# Designing a minibinder against a clostridial D-ribose pyranase

The target is D-ribose pyranase from Clostridia, an enzyme that interconverts the ring forms of ribose.

Target sequence: MIKKGILHPQLKHVLTSIGHQDFLAMVDSGYCVPLGVERVDLAFLPNIPTMLQVLDGVLDELAVEKIILAEEIHEHAPEFLEEVRKRFPEGFPIEFVPHVQLKELIKQSKAVVRTGDFGTHYGNMVLVAGCVY

The 71-residue starting binder: HMLRMIIRQQMRRIQQQIDNINRIIHILDQEKDKIKDKGSEERKEIERRIDQLEEIVWGLMQMIEILYKMQ

Structure prediction before any mutation:
């Protein structure tokens, strides 16, 4: 059996097509996914998969040079933010923008991954693809 | 049994409300994008309405999660 990280065919295709500095968005289950952006729907049951489960799978396969989060996360989901920080080395670039600006960046993404997240207020994120040799 | 059926029916009704609200958000977002002046009060008002609807969706999602755990 071939060892693979992400088994979901659509998500795997998206990840192999992402170039340096492209955006990949990951959003909660209730997020209004923009029209005209590729939608990767992973939501199966409430909180399955969680935002962090999807992040872990993506980070195993995609080089990420920066993430962009909503400023509101500091007030509304500080424990989730701490969990996100644990996935990255100290000093890793995390940009915080107002939620309204994050929504505009999500519209510019190569794809929007809809997770099963039901529990994280303002936990949506944009991953900025890095370069690996 | 009848309690599980009632819970599932309520979860479905709440999901329909979320879907309806997201359709309204799509319409409002399109109206917002037609306004070229990003600093206009009209555009900011649409953004406030979208933000209010998003808060309602978040609350509805919390209700679904509670009902799901009751099954």

The target site combines loops around G30, P46 and F118 with a helical stretch from H99 to K107, and the binder meets it with two helices. All structures and binding outcomes here are computational predictions, and none comes from an assay. Each step modifies the incumbent, the best design so far, and is compared with it.

## The loops around target G30 and F118

Step 1 swaps M to W at position 61, and the design ranks far lower. In the incumbent, this helix 2 methionine lies against target D28, S29, G30 and F118. The variant has no reliable placement, perhaps because a rigid indole cannot fit where a flexible chain does.

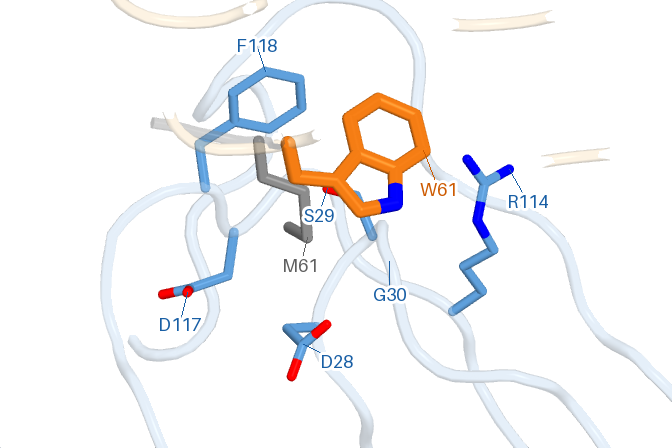
M to W at position 61 near target D28, S29, G30 and F118, with the old side chain gray, the new one orange and target residues blue. Each close-up shows one of several predicted models, with close polar atoms joined by dashes; only those that persist from model to model count as bonds in the text.

Step 2 combines W to H at position 58 with M to I at position 61. By the model, binding becomes far less likely. Binder W58 rests against target H121 in the incumbent, but the variant cannot be placed with confidence. A smaller ring or a branched side chain could each spoil the fit.

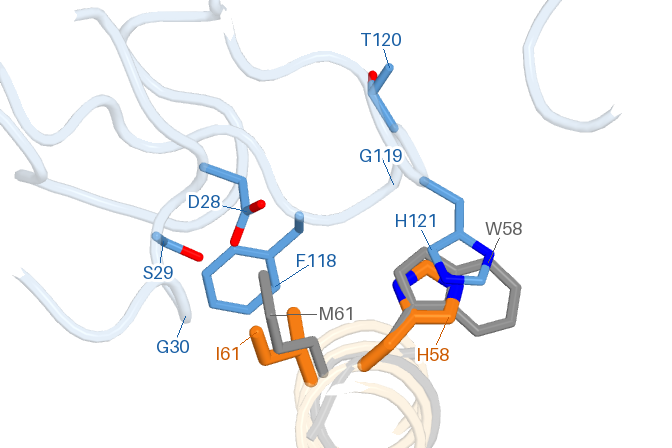
W to H at position 58 and M to I at position 61, with target G30, F118 and H121.

Step 3, N to D at position 22 with Q to N at position 62, ranks lower. The original amides hydrogen-bond to the target backbone at G30 and F118, respectively. Both bonds disappear, although binder W58 gains one to target H121. Plausibly, aspartate lacks the necessary donor and asparagine the reach.

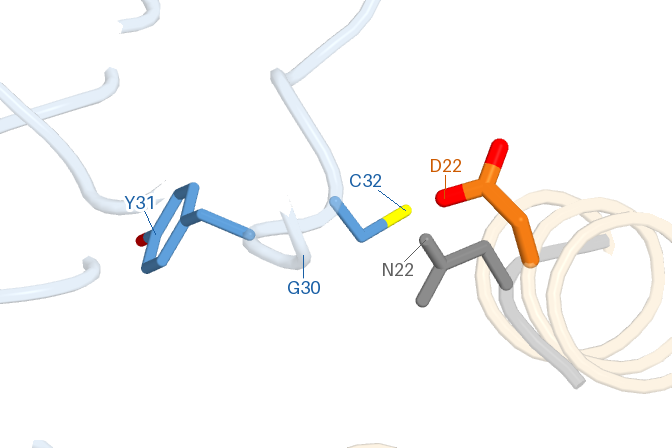
N to D at position 22, beside target G30, Y31 and C32.

Step 4 pairs N to F at position 22 with M to F at position 61 and also ranks lower. Binder F22 touches target Y31 and C32 without bonding to G30, while binder F61 misses target D28. Elsewhere, binder H26 gains a bond to the target V33 backbone, but binder V57 and E47 lose contacts. Neither swap can be blamed alone.

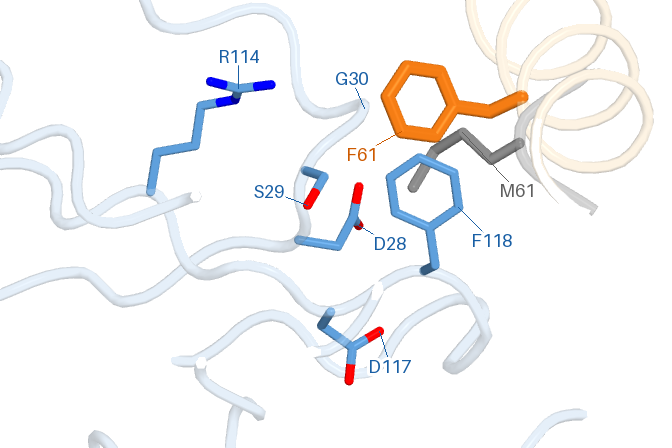
M to F at position 61, among target D28, S29, G30 and F118.

## The charged helix and neighboring loops

Step 5 makes D to E at position 33 and M to I at position 61, leaving the design much less likely to bind, by the model. Binder D33 forms a salt bridge with target K107 in the incumbent; the variant has no dependable arrangement. Isoleucine, shared with step 2, is the natural suspect, though it is never tested alone.

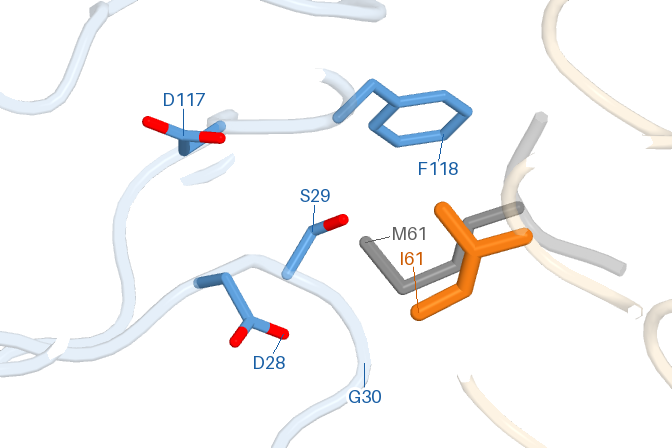
M to I at position 61, with target S29, G30 and F118.

In step 6, E to W at position 47 lowers the ranking. The tryptophan touches target V100 and E104 but gives up the glutamate's salt bridge to target K103. That charge pair seems worth more than added bulk, even with the like-charged E104 nearby.

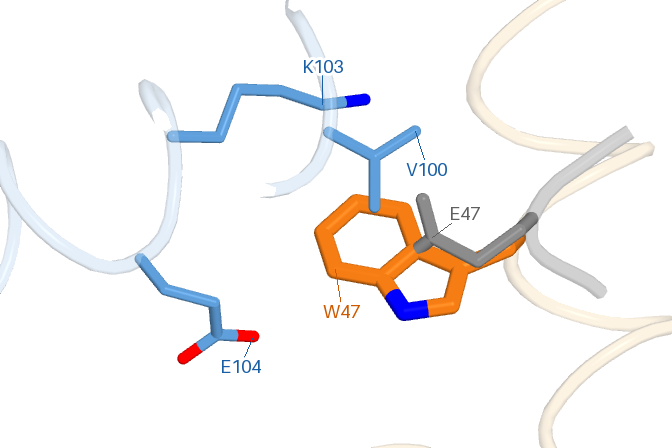
E to W at position 47, facing target V100, K103 and E104.

Step 7 brings W to L at position 58 and Y to I at position 68, and the ranking falls steeply. The original rings lie against target H121 and P46, respectively, and without them the model finds no convincing complex. Flat aromatic faces may suit these surfaces, but the effects cannot be separated.

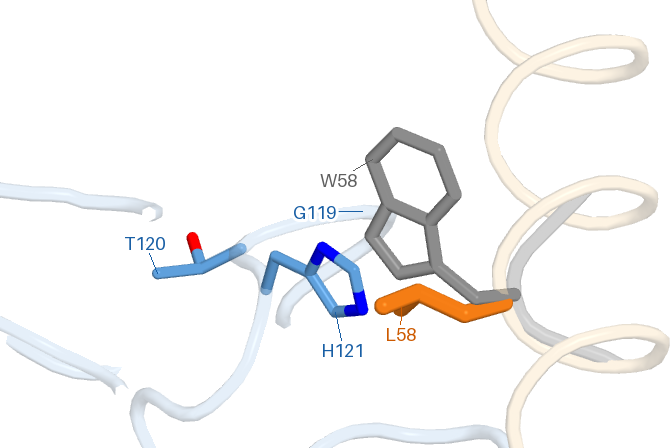
W to L at position 58, near target G119, T120 and H121.

Step 8 makes H to N at position 26 and Q to E at position 52. The result is more likely to bind, by the model, and becomes the incumbent with both swaps. Binder N26, on helix 1, touches target C32 and L35 just as histidine does, and position 52 has no lasting target contact either way. The contacts do not explain the gain.

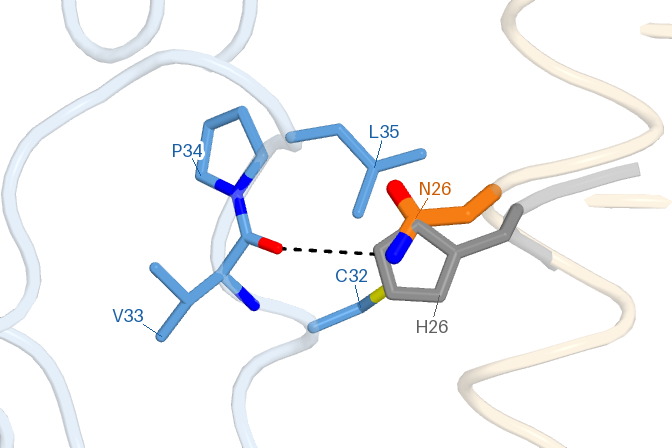
H to N at position 26, alongside target C32, V33, P34 and L35.

With D to E at position 29, step 9 ranks about level and is not kept. The longer acid retains its salt bridge to target K107 and adds one to K103. However, binder D51 loses its own bridge to that lysine, which binder K32 now approaches, so the changes may cancel.

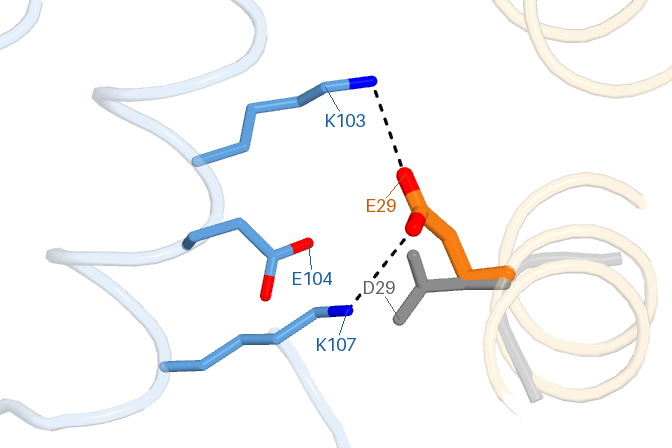
D to E at position 29, opposite target K103, E104 and K107.

## Hydrogen bonds to the target backbone

Step 10 couples K to R at position 32 with Q to M at position 62, and predicted binding is less likely. Arginine preserves the lysine's salt bridge to target E104. Methionine cannot hydrogen-bond to the target F118 backbone as glutamine does and loses steady contact, making it the likelier cause.

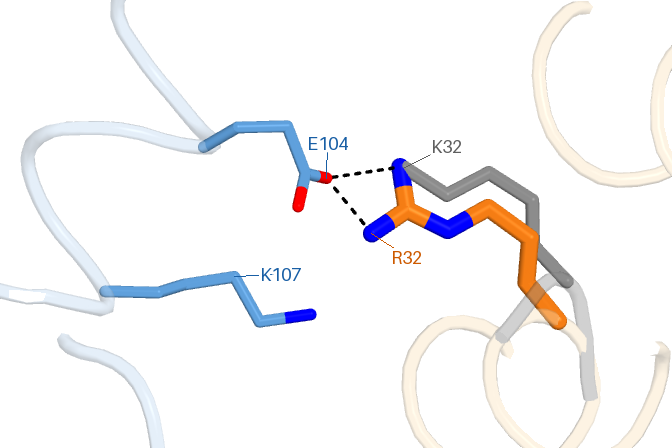
K to R at position 32, with target E104 and K107.

Step 11 changes only Q to F at position 62, and it ranks lower. The backbone bond again vanishes, and the ring finds no stable contact, even with target F118 close by. This position appears to need a polar group with glutamine's reach.

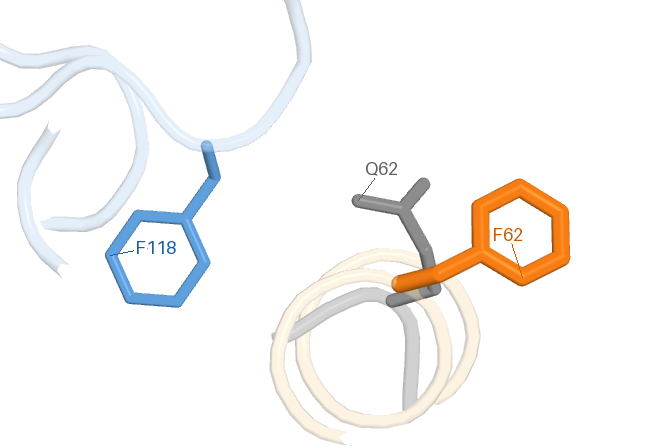
Q to F at position 62, near target F118.

N to W at position 22, in step 12, leaves the ranking essentially unchanged, so the incumbent stays. Tryptophan keeps the bond to the target G30 backbone, presumably through its ring NH, a donor that aspartate and phenylalanine lack. It also leans on G30, but binder N26 loses target C32 and binder M61 loses target D28.

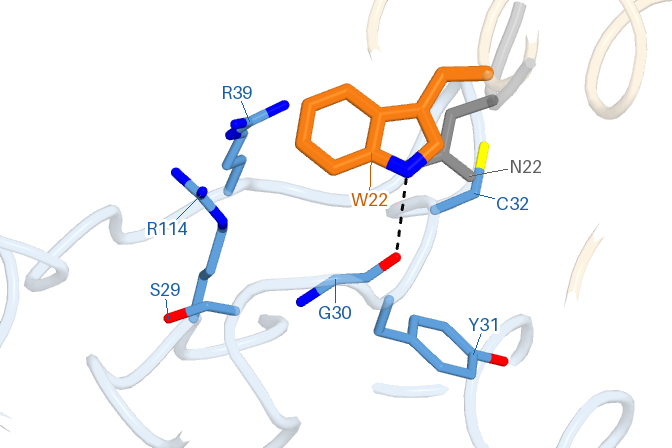
N to W at position 22, beside target G30, Y31 and C32.

## Along binder helix 2

Step 13 joins D to N at position 29 with E to F at position 54 and ranks far lower. In the incumbent, binder D29 pairs with target K107, while binder E54 pairs with target K103 and hydrogen-bonds to H99. The variant's placement is uncertain, possibly because it removes both negative charges facing these lysines.

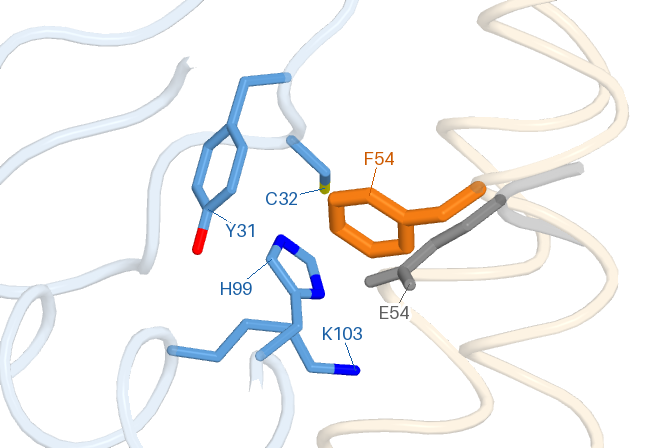
E to F at position 54, with target H99 and K103.

Step 14 swaps E to L at position 65. The design ranks higher and takes over as incumbent. The glutamate hydrogen-bonds to target N47 and touches F118; leucine keeps only the F118 contact, and binder M61 slips off target D28. A nonpolar neighbor probably suits that aromatic ring better than a charge that is costly to strip of water.

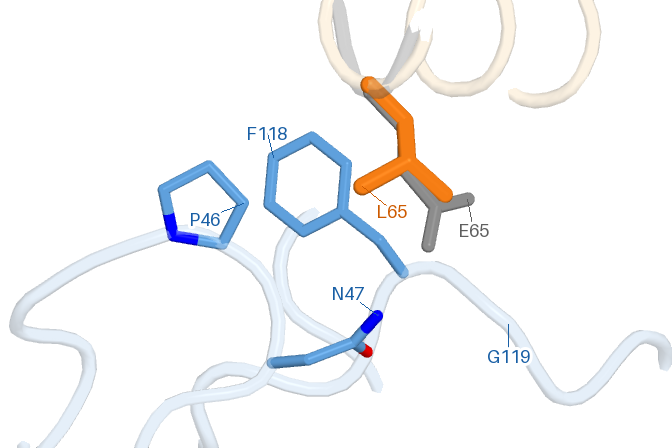
E to L at position 65, near target N47 and F118.

Step 15, I to A at position 66 plus Y to H at position 68, makes little difference to the ranking and is set aside. Position 66 has no consistent target contact in either form. Histidine still covers target P46 but loses the tyrosine's contact with L45, suggesting that a smaller ring suffices.

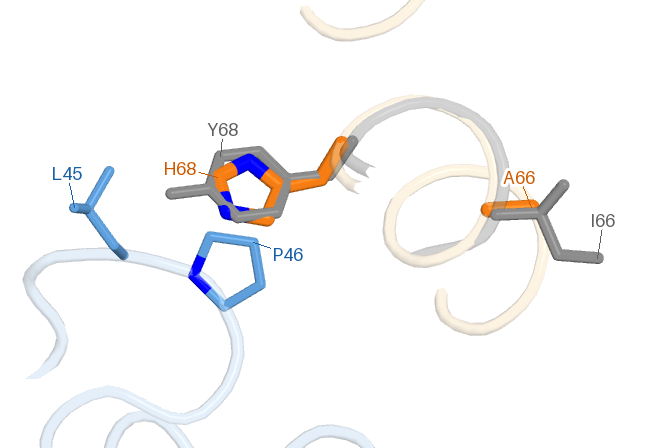
I to A at position 66 and Y to H at position 68, with target L45 and P46.

After E to R at position 54 in step 16, the model finds binding far less likely. Glutamate engages target H99 and K103, whereas the arginine variant has no trustworthy placement. Repulsion from K103 may contribute, and this swap together with step 13 points to a need for an acid here.

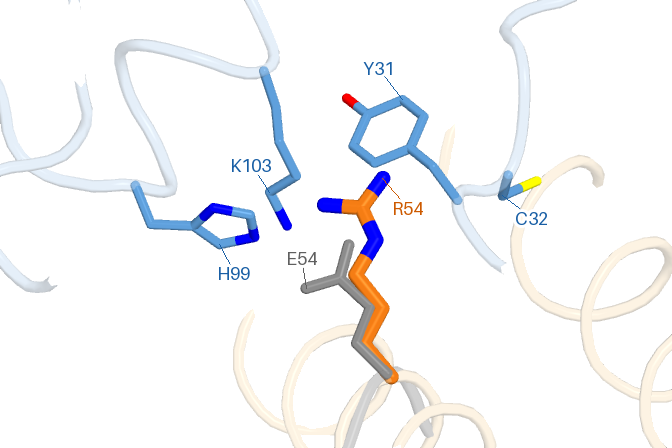
E to R at position 54, with the variant laid onto the earlier design's pose near target H99 and K103.

Step 17 swaps E to T at position 55 and ranks about the same, leaving the incumbent in place. Threonine loses the glutamate's hydrogen bond to target Y122 and makes no regular contact, so that bond appears dispensable.

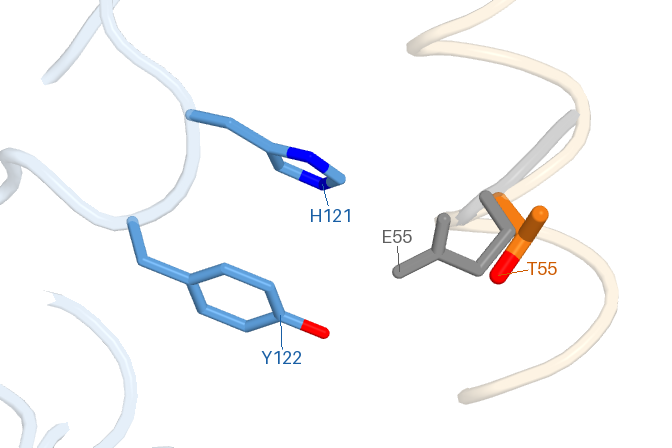
E to T at position 55, near target H121 and Y122.

## What this target wants

The best design carries H to N at position 26, Q to E at position 52 and E to L at position 65. It ranks far higher than the start, with a confidently predicted interface.

Final sequence: HMLRMIIRQQMRRIQQQIDNINRIINILDQEKDKIKDKGSEERKEIERRIDELEEIVWGLMQMILILYKMQ

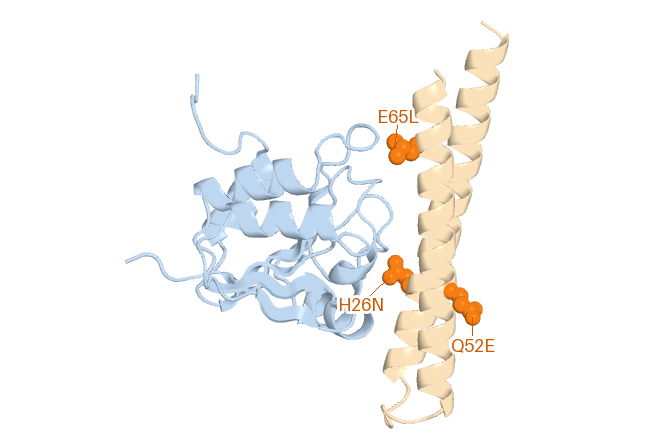
The whole final complex, with the target pale blue, the binder pale orange and side chains that differ from the start as orange spheres.

The predictions favor a nonpolar cluster around target F118, formed by binder W58, M61, I64 and L65. Flexible methionine looks best at 61, and the large ring at 58 seems worth keeping, although it is only replaced alongside other swaps. Binder Y68 covers target P46, where histidine appears acceptable too.

They also favor hydrogen bonds to the target backbone, from glutamine at binder position 62 and asparagine or tryptophan at 22. Target K103 calls for acids at binder position 47 and especially 54, while binder D29, K32 and D33 complement target K107 and E104. Binder position 55 is more forgiving.

The changes to avoid, by the model, are tryptophan and probably isoleucine at binder position 61, a positive charge at 54, and hydrophobic bulk that sacrifices the salt bridge at 47 or the backbone bond at 62.